# Substitutions in an antibody Fv against a TfoX N-terminal domain-containing protein

The target was a TfoX N-terminal domain-containing protein from Bythopirellula.

Target sequence: MFGGVCFMANGNMCVGAWKGSLVVRLARKKHDETQSETHVRPMDITGKVMRGWALVESAGIKSGSVLKSWVHRAAKFAELLPAK

Starting Fv, with VH and VL each numbered sequentially: VH: EVQLQESGPSLVKPSQTLSLTCSVTGDTITYVERSWIRKFPGNKLEYMGYINPDGKTKYHPSLKSRISITRDTSKNQYYLQLNSVTTEDTATYYCARGAGGYWGQGTSVTVSS VL: DIVLTQSPATLSVTPGDSVSLSCRASQSISDYLHWYQQKSHESPRLLIKYATNLFSGIPSRFSGSGSGTDFTLSINSVETEDFGMYFCQQTSSFPLTFGGGTKLEIK

A model of the two together, with the target as the first chain:
């Protein structure tokens, strides 16, 4: 999908890498809250903003603990999705 | 929806410690940066510092010897302590999500004898 | 510290006018420039993120442009609810800093 490394949970995309940034999938209803976070940009590689998805710049994931927090949030959301 | 609410004293005497609480609802405080921002008389804003999801902090260099930002995850609250205050610390204090995505209503603090 | 200089300090307009507010950085900050609005007795609210990205729920009459050191917030056809203070903020380098603000007021 993104031409990079991708981590799946229950067959659903959870996190990925894109040009040095982390791609995360979170709830669509949390989109605006997520987009308000520091170092977060819209995921718009397709030419349109993908609601629920976020692009976290490398500056926002330099700490391994912060990276783990993003992965944890994405994994918790993926656990709510039907298994594929 | 995300809501932030500051609480604490409105008057603090010089040389004392200013202690403020930010109560957060609709959001888990350990998932995002949590910050304190203050607005001085005359509309000057200062980003005081933050606490990261991992509990590490970063502070404005001018405040680094006097400031502490902490949290209590069980209460979904985070805190500002500012030691040795002077009248120059008189400001409206805001808690904020990240760099300023969401702001509390602000609490006015006067430092005066 | 990166200094953000906003101009003008005060901008007096009639509803329906179109206006531009300037923010200039003391060094290049790429697109790490954000715009906030603060009305009297209210908290600041985010208008534009990363110089050009209109935040959700903000009217389309607001737009942002610029990169590097020179940035502009534009309001096409000012409405009465738009009067208040406007601040730019940079997130390129810590400490994060704000501009001194532009007051948009009724003529």
């Amino acid at each position: 999908m993104f031409g990079g490394v991708c981590f799946m949970a229950n067959g659903n995309m959870c996190v990925g890498a894109w040009k040095g940034s982390l791609v995360v999938r979170l709830a669509r209803k949390k989109h605006d809250e997520t987009q308000s976070e520091t170092h977060v940009r819209p995921m718009d590689i397709t030419g349109k903003v993908m609601r629920g998805w976020a692009l976290v710049e490398s500056a926002g994931i330099k700490s391994g603990s912060v990276l783990k927090s993003w992965v944890h949030r994405a994994a918790k959301f993926a656990e709510l999705l039907p298994a594929k | 929806e995300v809501q932030l609410q500051e609480s604490g004293p409105s008057l603090v005497k010089p040389s004392q410690t200013l202690s403020l609480t930010c109560s957060v609802t609709g959001d888990t405080i350990t998932y995002v940066e949590r910050s304190w921002i203050r607005k001085f008389p005359g509309n000057k804003l200062e980003y005081m510092g933050y606490i990261n999801p991992d509990g590490k902090t970063k502070y404005h260099p001018s405040l680094k010897s006097r400031i502490s930002i902490t949290r209590d995850t069980s209460k979904n609250q985070y805190y500002l302590q500012l030691n040795s205050v002077t009248t120059e610390d008189t400001a409206t204090y805001y808690c904020a999500r990240g760099a300023g995505g969401y702001w509390g209503q602000g609490t006015s603090v006067t430092v005066s004898s | 510290d990166i200094v953000l200089t906003q101009s003008p300090a005060t901008l007096s307009v009639t509803p329906g006018d179109s206006v531009s507010l300037s923010c200039r950085a003391s060094q290049s900050i790429s697109d790490y420039l954000h715009w906030y609005q603060q009305k009297s007795h209210e908290s600041p609210r985010l208008l534009i993120k990363y110089a050009t990205n209109l935040f959700s729920g903000i009217p389309s009459r607001f737009s942002g442009s610029g990169s590097g050191t020179d940035f502009t917030l534009s309001i096409n056809s000012v409405e009465t609810e738009d009067f208040g203070m406007y601040f730019c903020q940079q997130t390129s380098s810590f400490p994060l800093t704000f501009g001194g603000g532009t007051k948009l007021e009724i003529k």

All the structures and binding effects described here were predicted by computation, and none was measured.

1. We began with VL Y32D, which greatly diminished predicted binding. In the starting design, our first reference, this CDR-L1 tyrosine lay against target E57 and hydrogen-bonded to it. With aspartate, the complex could not be modelled reliably. A likely reason was that a hydrogen-bonding ring had given way to a negative charge beside a glutamate.

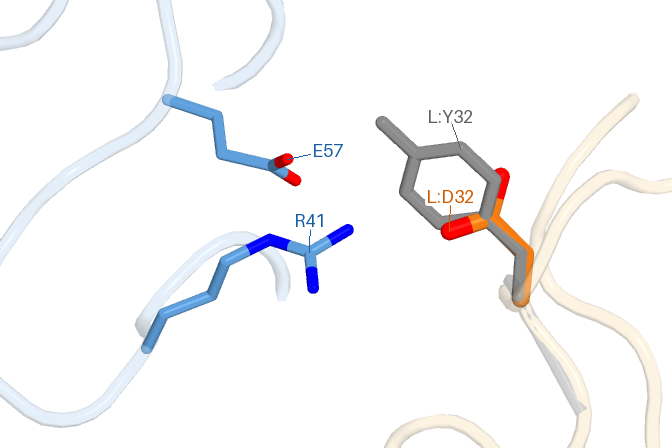
VL Y32D is laid onto the reference pose, with the old side chain in gray, the new one in orange and target R41 and E57 in blue. These views use one predicted model apiece and draw its polar contacts as dashes; the text goes by what most predictions agree on, which may be fewer bonds.

2. Next we looked at VH E33L, and the prediction was a large loss of binding. The CDR-H1 glutamate had formed a hydrogen bond with T38, in a target loop. A leucine side chain could not make that bond, which may explain the loss, although the variant gave no trustworthy structure to inspect.

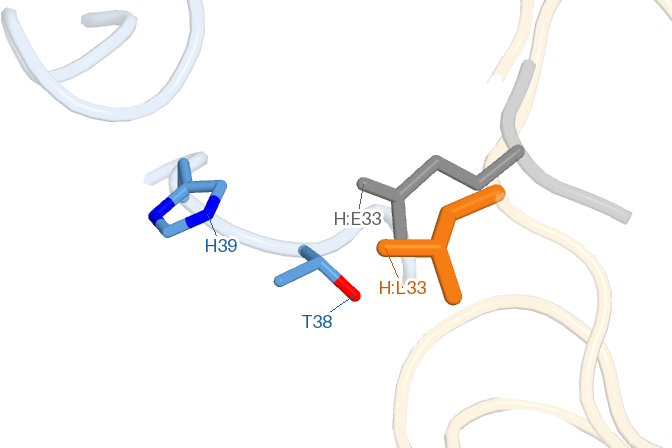
VH E33L is shown beside target T38 and H39.

3. Once VH T30S, VH P53A and VL K49Y were made, the binder was predicted to grip about as tightly as the reference. The framework lysine had hydrogen-bonded to the target backbone at Q35, E37 and V40. Tyrosine instead bonded to target D32 and rested against D32 and Q35. Both VH positions had only grazed the target, while elsewhere hydrogen bonds from VH R97 and A99 were lost. Gains and losses may have cancelled, and the reference stayed.

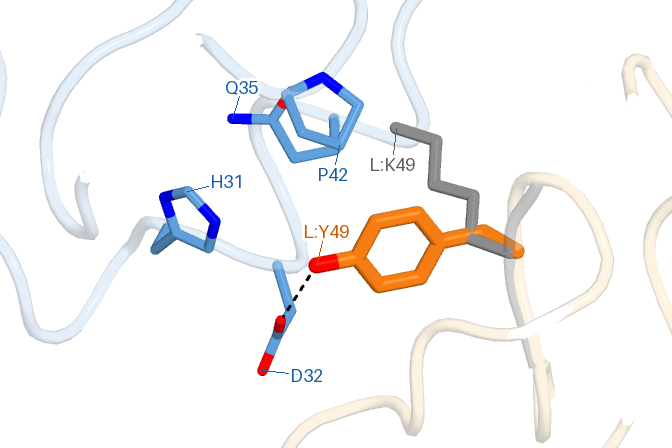
VL K49Y is shown with target H31, D32, Q35 and P42, the old binder laid onto the new pose.

4. With VL F94W engineered in, the target was expected to find the binder an essentially unchanged partner. Neither ring made lasting contact from this CDR-L3 position, so the extra aromatic surface apparently had nothing to engage. The substitution was not kept.

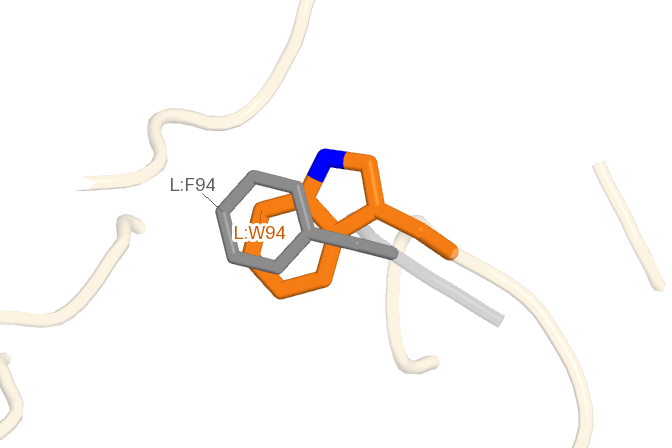
VL F94W is shown with no target residue near enough to draw.

5. Together, VH I29D, VH A99F and VL K49Y rendered the binder more potent in predicted binding. In CDR-H1, aspartate formed a salt bridge with target R73, where isoleucine had made no stable contact. In CDR-H3, alanine's backbone bond to target T38 gave way to a phenylalanine lying along target Q35, S36 and E37, its backbone bonded to that of S36. VL Y49 again traded lysine's backbone bonds for target D32 and Q35. The binder shifted, and VH Y31 lost its packing against target H72 and R73. No single substitution could be credited, and all three entered the new reference.

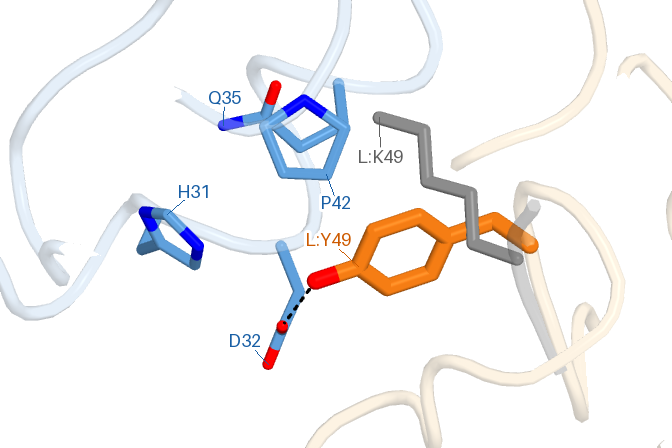
VL K49Y appears near target H31, D32, Q35 and P42, with the old binder superimposed on the new pose.

6. Here VL S56N was examined, and predicted binding was essentially unaffected. The CDR-L2 serine had hydrogen-bonded to target D32 through both backbone and side chain. Asparagine kept the backbone bond and replaced the other with packing, suggesting that the hydroxyl was dispensable. The reference retained serine.

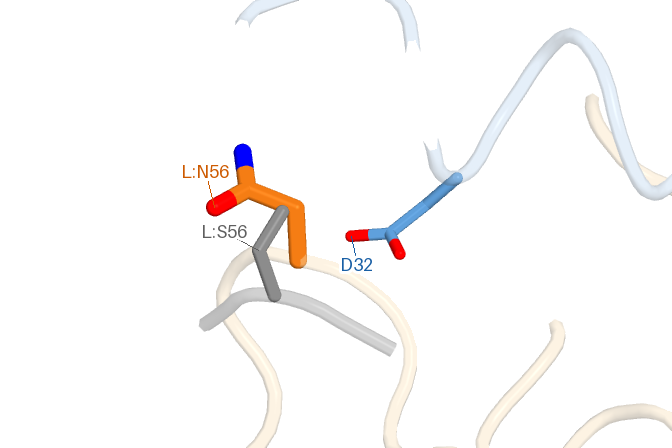
VL S56N is shown next to target D32.

7. We then looked at VL Y50L, and the prediction was enhanced binding. The CDR-L2 tyrosine had covered target V40, R41 and P42, a stretch of strand, and bonded to the V40 backbone. Leucine kept only the packing against R41 and P42, so the local contacts did not explain the gain. It may have come from adjustments elsewhere: VH T28, P53 and D54 picked up target K76, S69 and S63, respectively, although VH D27 lost a salt bridge to target K30. This variant became the reference.

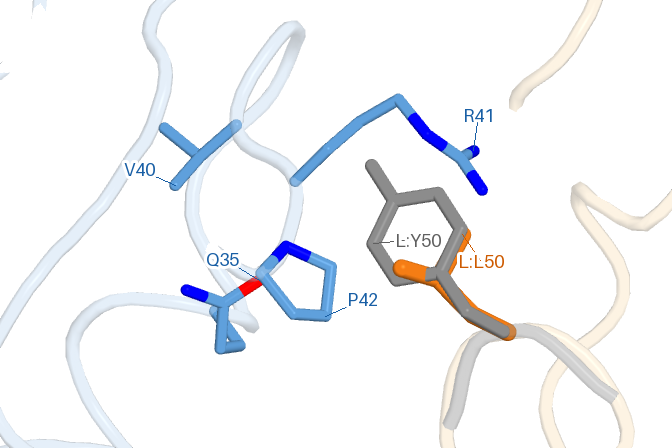
VL Y50L is shown with target Q35, V40, R41 and P42.

8. Once VL Y49R was made, the modelled grip was far looser than that of the reference. Arginine still touched target Q35 but lost the tyrosine's hydrogen bond and packing with target D32, and no salt bridge replaced them despite the opposite charges. VH T28 also lost its bonds to target K30 and K76. The fit of the ring seemed to matter more here than charge, and tyrosine stayed.

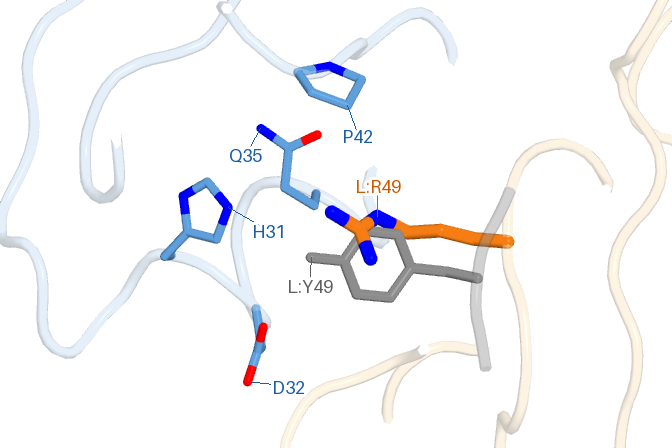
VL Y49R is shown among target H31, D32, Q35 and P42.

9. VH R97Y, VH F99L and VL Y32K left the binder far less potent in predicted binding. The CDR-H3 arginine had formed salt bridges with target E33 and E37, whereas tyrosine found no lasting partner. VH L99 preserved the backbone bond to target S36, and VL K32 turned a hydrogen bond with target E57 into a salt bridge. Losing the arginine was thus the most plausible cause, though this trial did not isolate it. None of the three was kept.

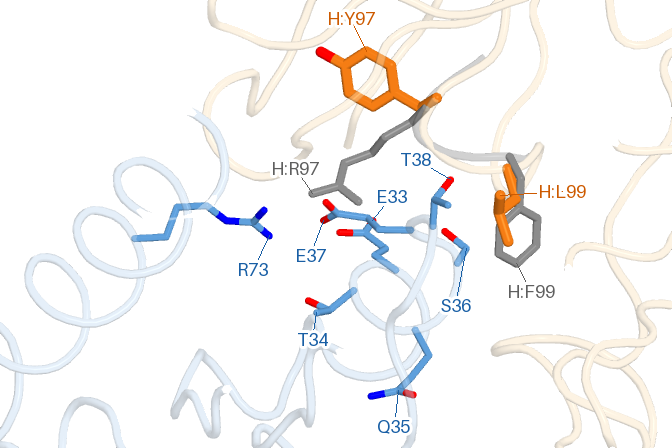
VH F99L and VH R97Y are shown with target E33 through T38 and R73.

10. Here VH Y31L and VH K56S were examined, and computed binding was enhanced. The CDR-H1 tyrosine had only brushed target S69 and R73. Leucine settled against H72 and R73 on that helix and made a backbone hydrogen bond to R73. In CDR-H2, serine just reached target V66, where lysine had made no stable contact, and elsewhere VH D27 regained target K30. A better fit of leucine against the helix was a reasonable inference, but the substitutions were tested only as a pair, and both entered the reference.

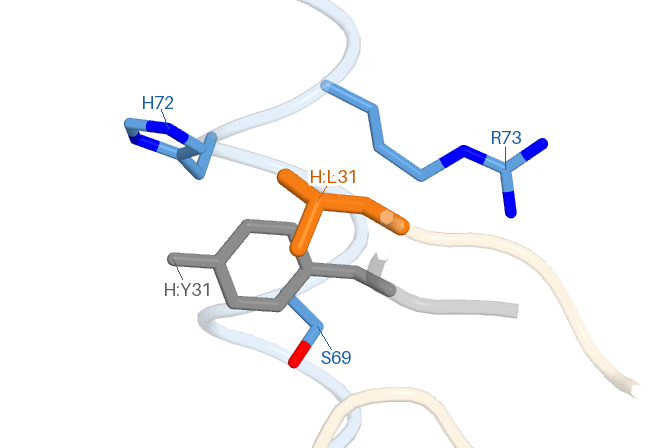
VH Y31L is shown beside target S69, H72 and R73.

11. For VH V32N with VH R97F, the prediction was reduced binding. Valine had hardly reached the target, while asparagine hydrogen-bonded to target S69 and R73 and, through its backbone, to E37. Phenylalanine, however, gave up the arginine's salt bridges to target E33 and E37 and merely skimmed S36. The new bonds apparently could not make up for the lost charge pairing, and the reference stood.

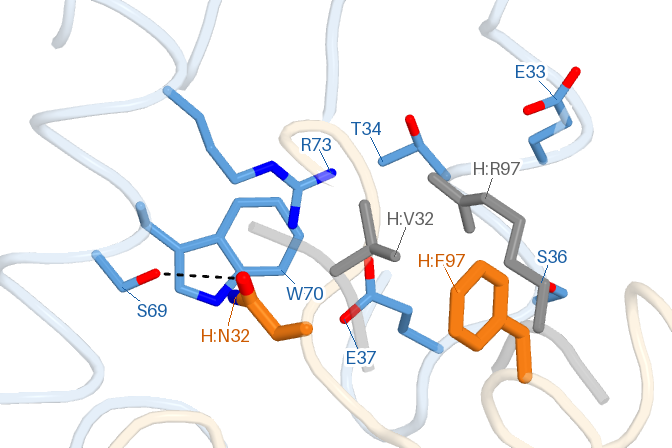
VH R97F and VH V32N are shown with target E33, T34, S36, E37, S69, W70 and R73.

12. Once VH D54G and VH Y102E were made, the binder was expected to hold the target more loosely. Glycine removed the CDR-H2 aspartate's hydrogen bond and packing with target S65. In CDR-H3, glutamate replaced a tyrosine hydrogen bond to target E33 with a nearby like charge. It gained a salt bridge to target K30, but VH D27 lost its own. Either substitution could have done the harm, and neither was carried forward.

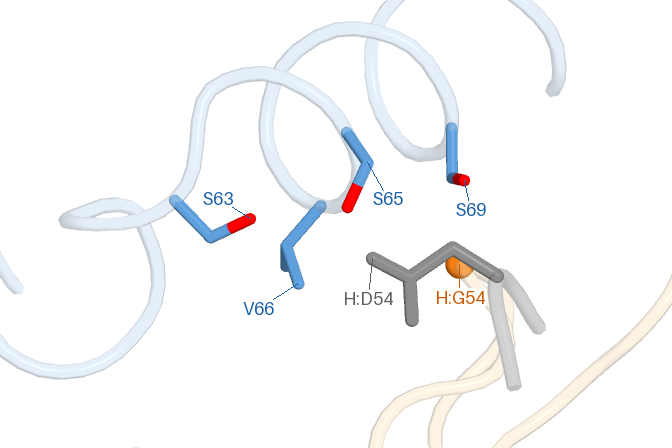
VH D54G is shown with target S63, S65, V66 and S69.

13. With VH F99P engineered in, the target was predicted to find the binder a looser partner. Proline still lay against target S36 and E37, but it lost Q35, T38 and the backbone bond to S36. Its small ring, constrained backbone and lack of an amide hydrogen could account for those losses. Phenylalanine remained.

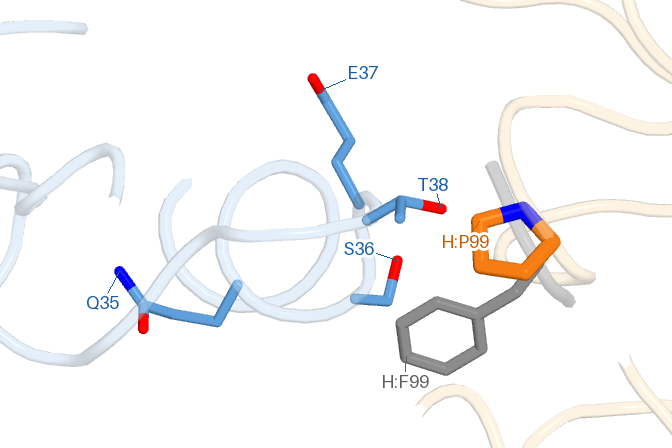
VH F99P is shown alongside target Q35, S36, E37 and T38.

14. VH D54Y, VL D31P and VL S56N rendered the binder much less potent in modelled binding. Tyrosine gave up the hydrogen bond to target S65 but spread along helix residues S65, K68, S69 and H72, bonding to the last. Proline reduced the CDR-L1 salt bridge with target R41 to simple packing, while asparagine kept the backbone bond to target D32. The binder shifted, and VH E33 lost its bond to the target T38 backbone. Since VL S56N alone had been neutral earlier, suspicion fell on the other two. The reference was unchanged.

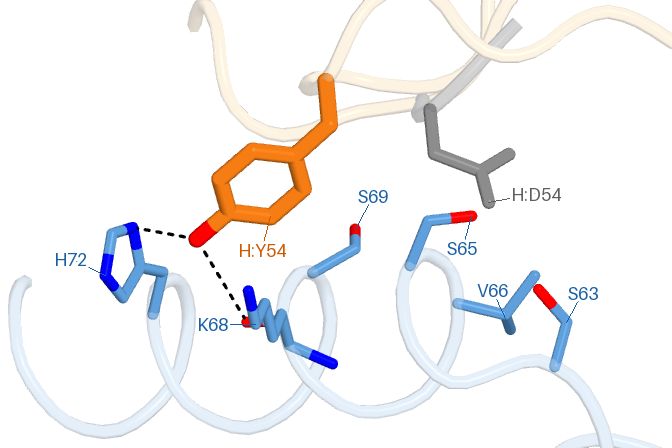
VH D54Y is shown with target S63, S65, V66, K68, S69 and H72.

15. Here VL L50F and VL L96N were examined, and predicted binding stayed about the same. Phenylalanine rested on target R41 and P42 as leucine had, and the CDR-L3 asparagine gave up only a glancing contact with target T38. VL position 50 therefore seemed to have room for a ring, which argued against size alone as the reason leucine had beaten tyrosine. The pair was not adopted.

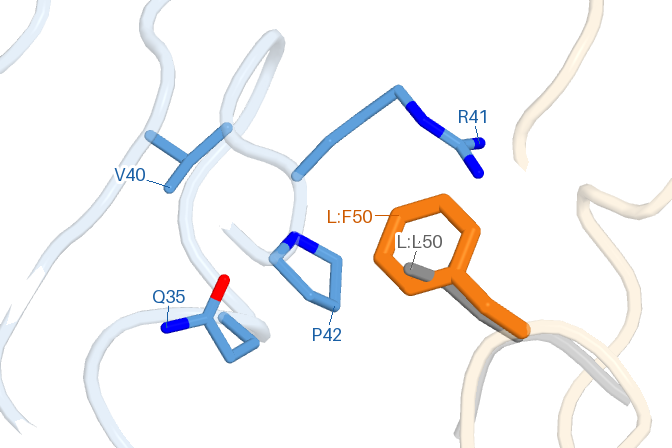
VL L50F is shown with target Q35, V40, R41 and P42.

The best design overall came from trial 10 and was predicted to bind far better than the start, with a confidently modelled interface. It carried VH I29D, Y31L, K56S and A99F, together with VL K49Y and Y50L.

Final sequences: VH: EVQLQESGPSLVKPSQTLSLTCSVTGDTDTLVERSWIRKFPGNKLEYMGYINPDGSTKYHPSLKSRISITRDTSKNQYYLQLNSVTTEDTATYYCARGFGGYWGQGTSVTVSS VL: DIVLTQSPATLSVTPGDSVSLSCRASQSISDYLHWYQQKSHESPRLLIYLATNLFSGIPSRFSGSGSGTDFTLSINSVETEDFGMYFCQQTSSFPLTFGGGTKLEIK

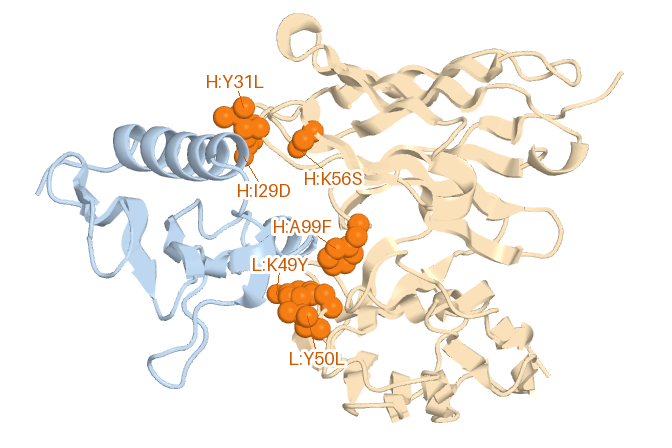
The whole final complex is shown with the target in pale blue, the binder in pale orange and the side chains that differ from the start as orange spheres.

So what did this target want from a binder? At the centre, along target D32 to T38, the predictions favored a positive charge flanked by aromatic and hydrogen-bonding side chains. VH R97 paired with target E33 and E37, and both variants that replaced it fared worse, though each carried other substitutions. VH F99 supplied a broad surface and a backbone free to bond with target S36. VH E33 hydrogen-bonded to target T38, and tyrosines at VL 49 and VH 102 bonded to target D32 and E33, respectively.

Around that centre, the favored design placed nonpolar side chains at VL 50, against target R41 and P42, and at VH 31, against target H72 and R73. It kept VL Y32 for target E57, and aspartates at VL 31, VH 27 and VH 54 for target R41, K30 and S65. The role of VH D29 was less certain, since its salt bridge did not persist in the final model.

The predictions argued most directly against aspartate at VL 32, leucine at VH 33, arginine at VL 49 and proline at VH 99, each of which was harmful alone. Extra bulk at VL 94, out of the target's reach, brought no predicted benefit, and variants that added contacts while giving up the salt bridges of VH R97 or VL D31 were disfavored.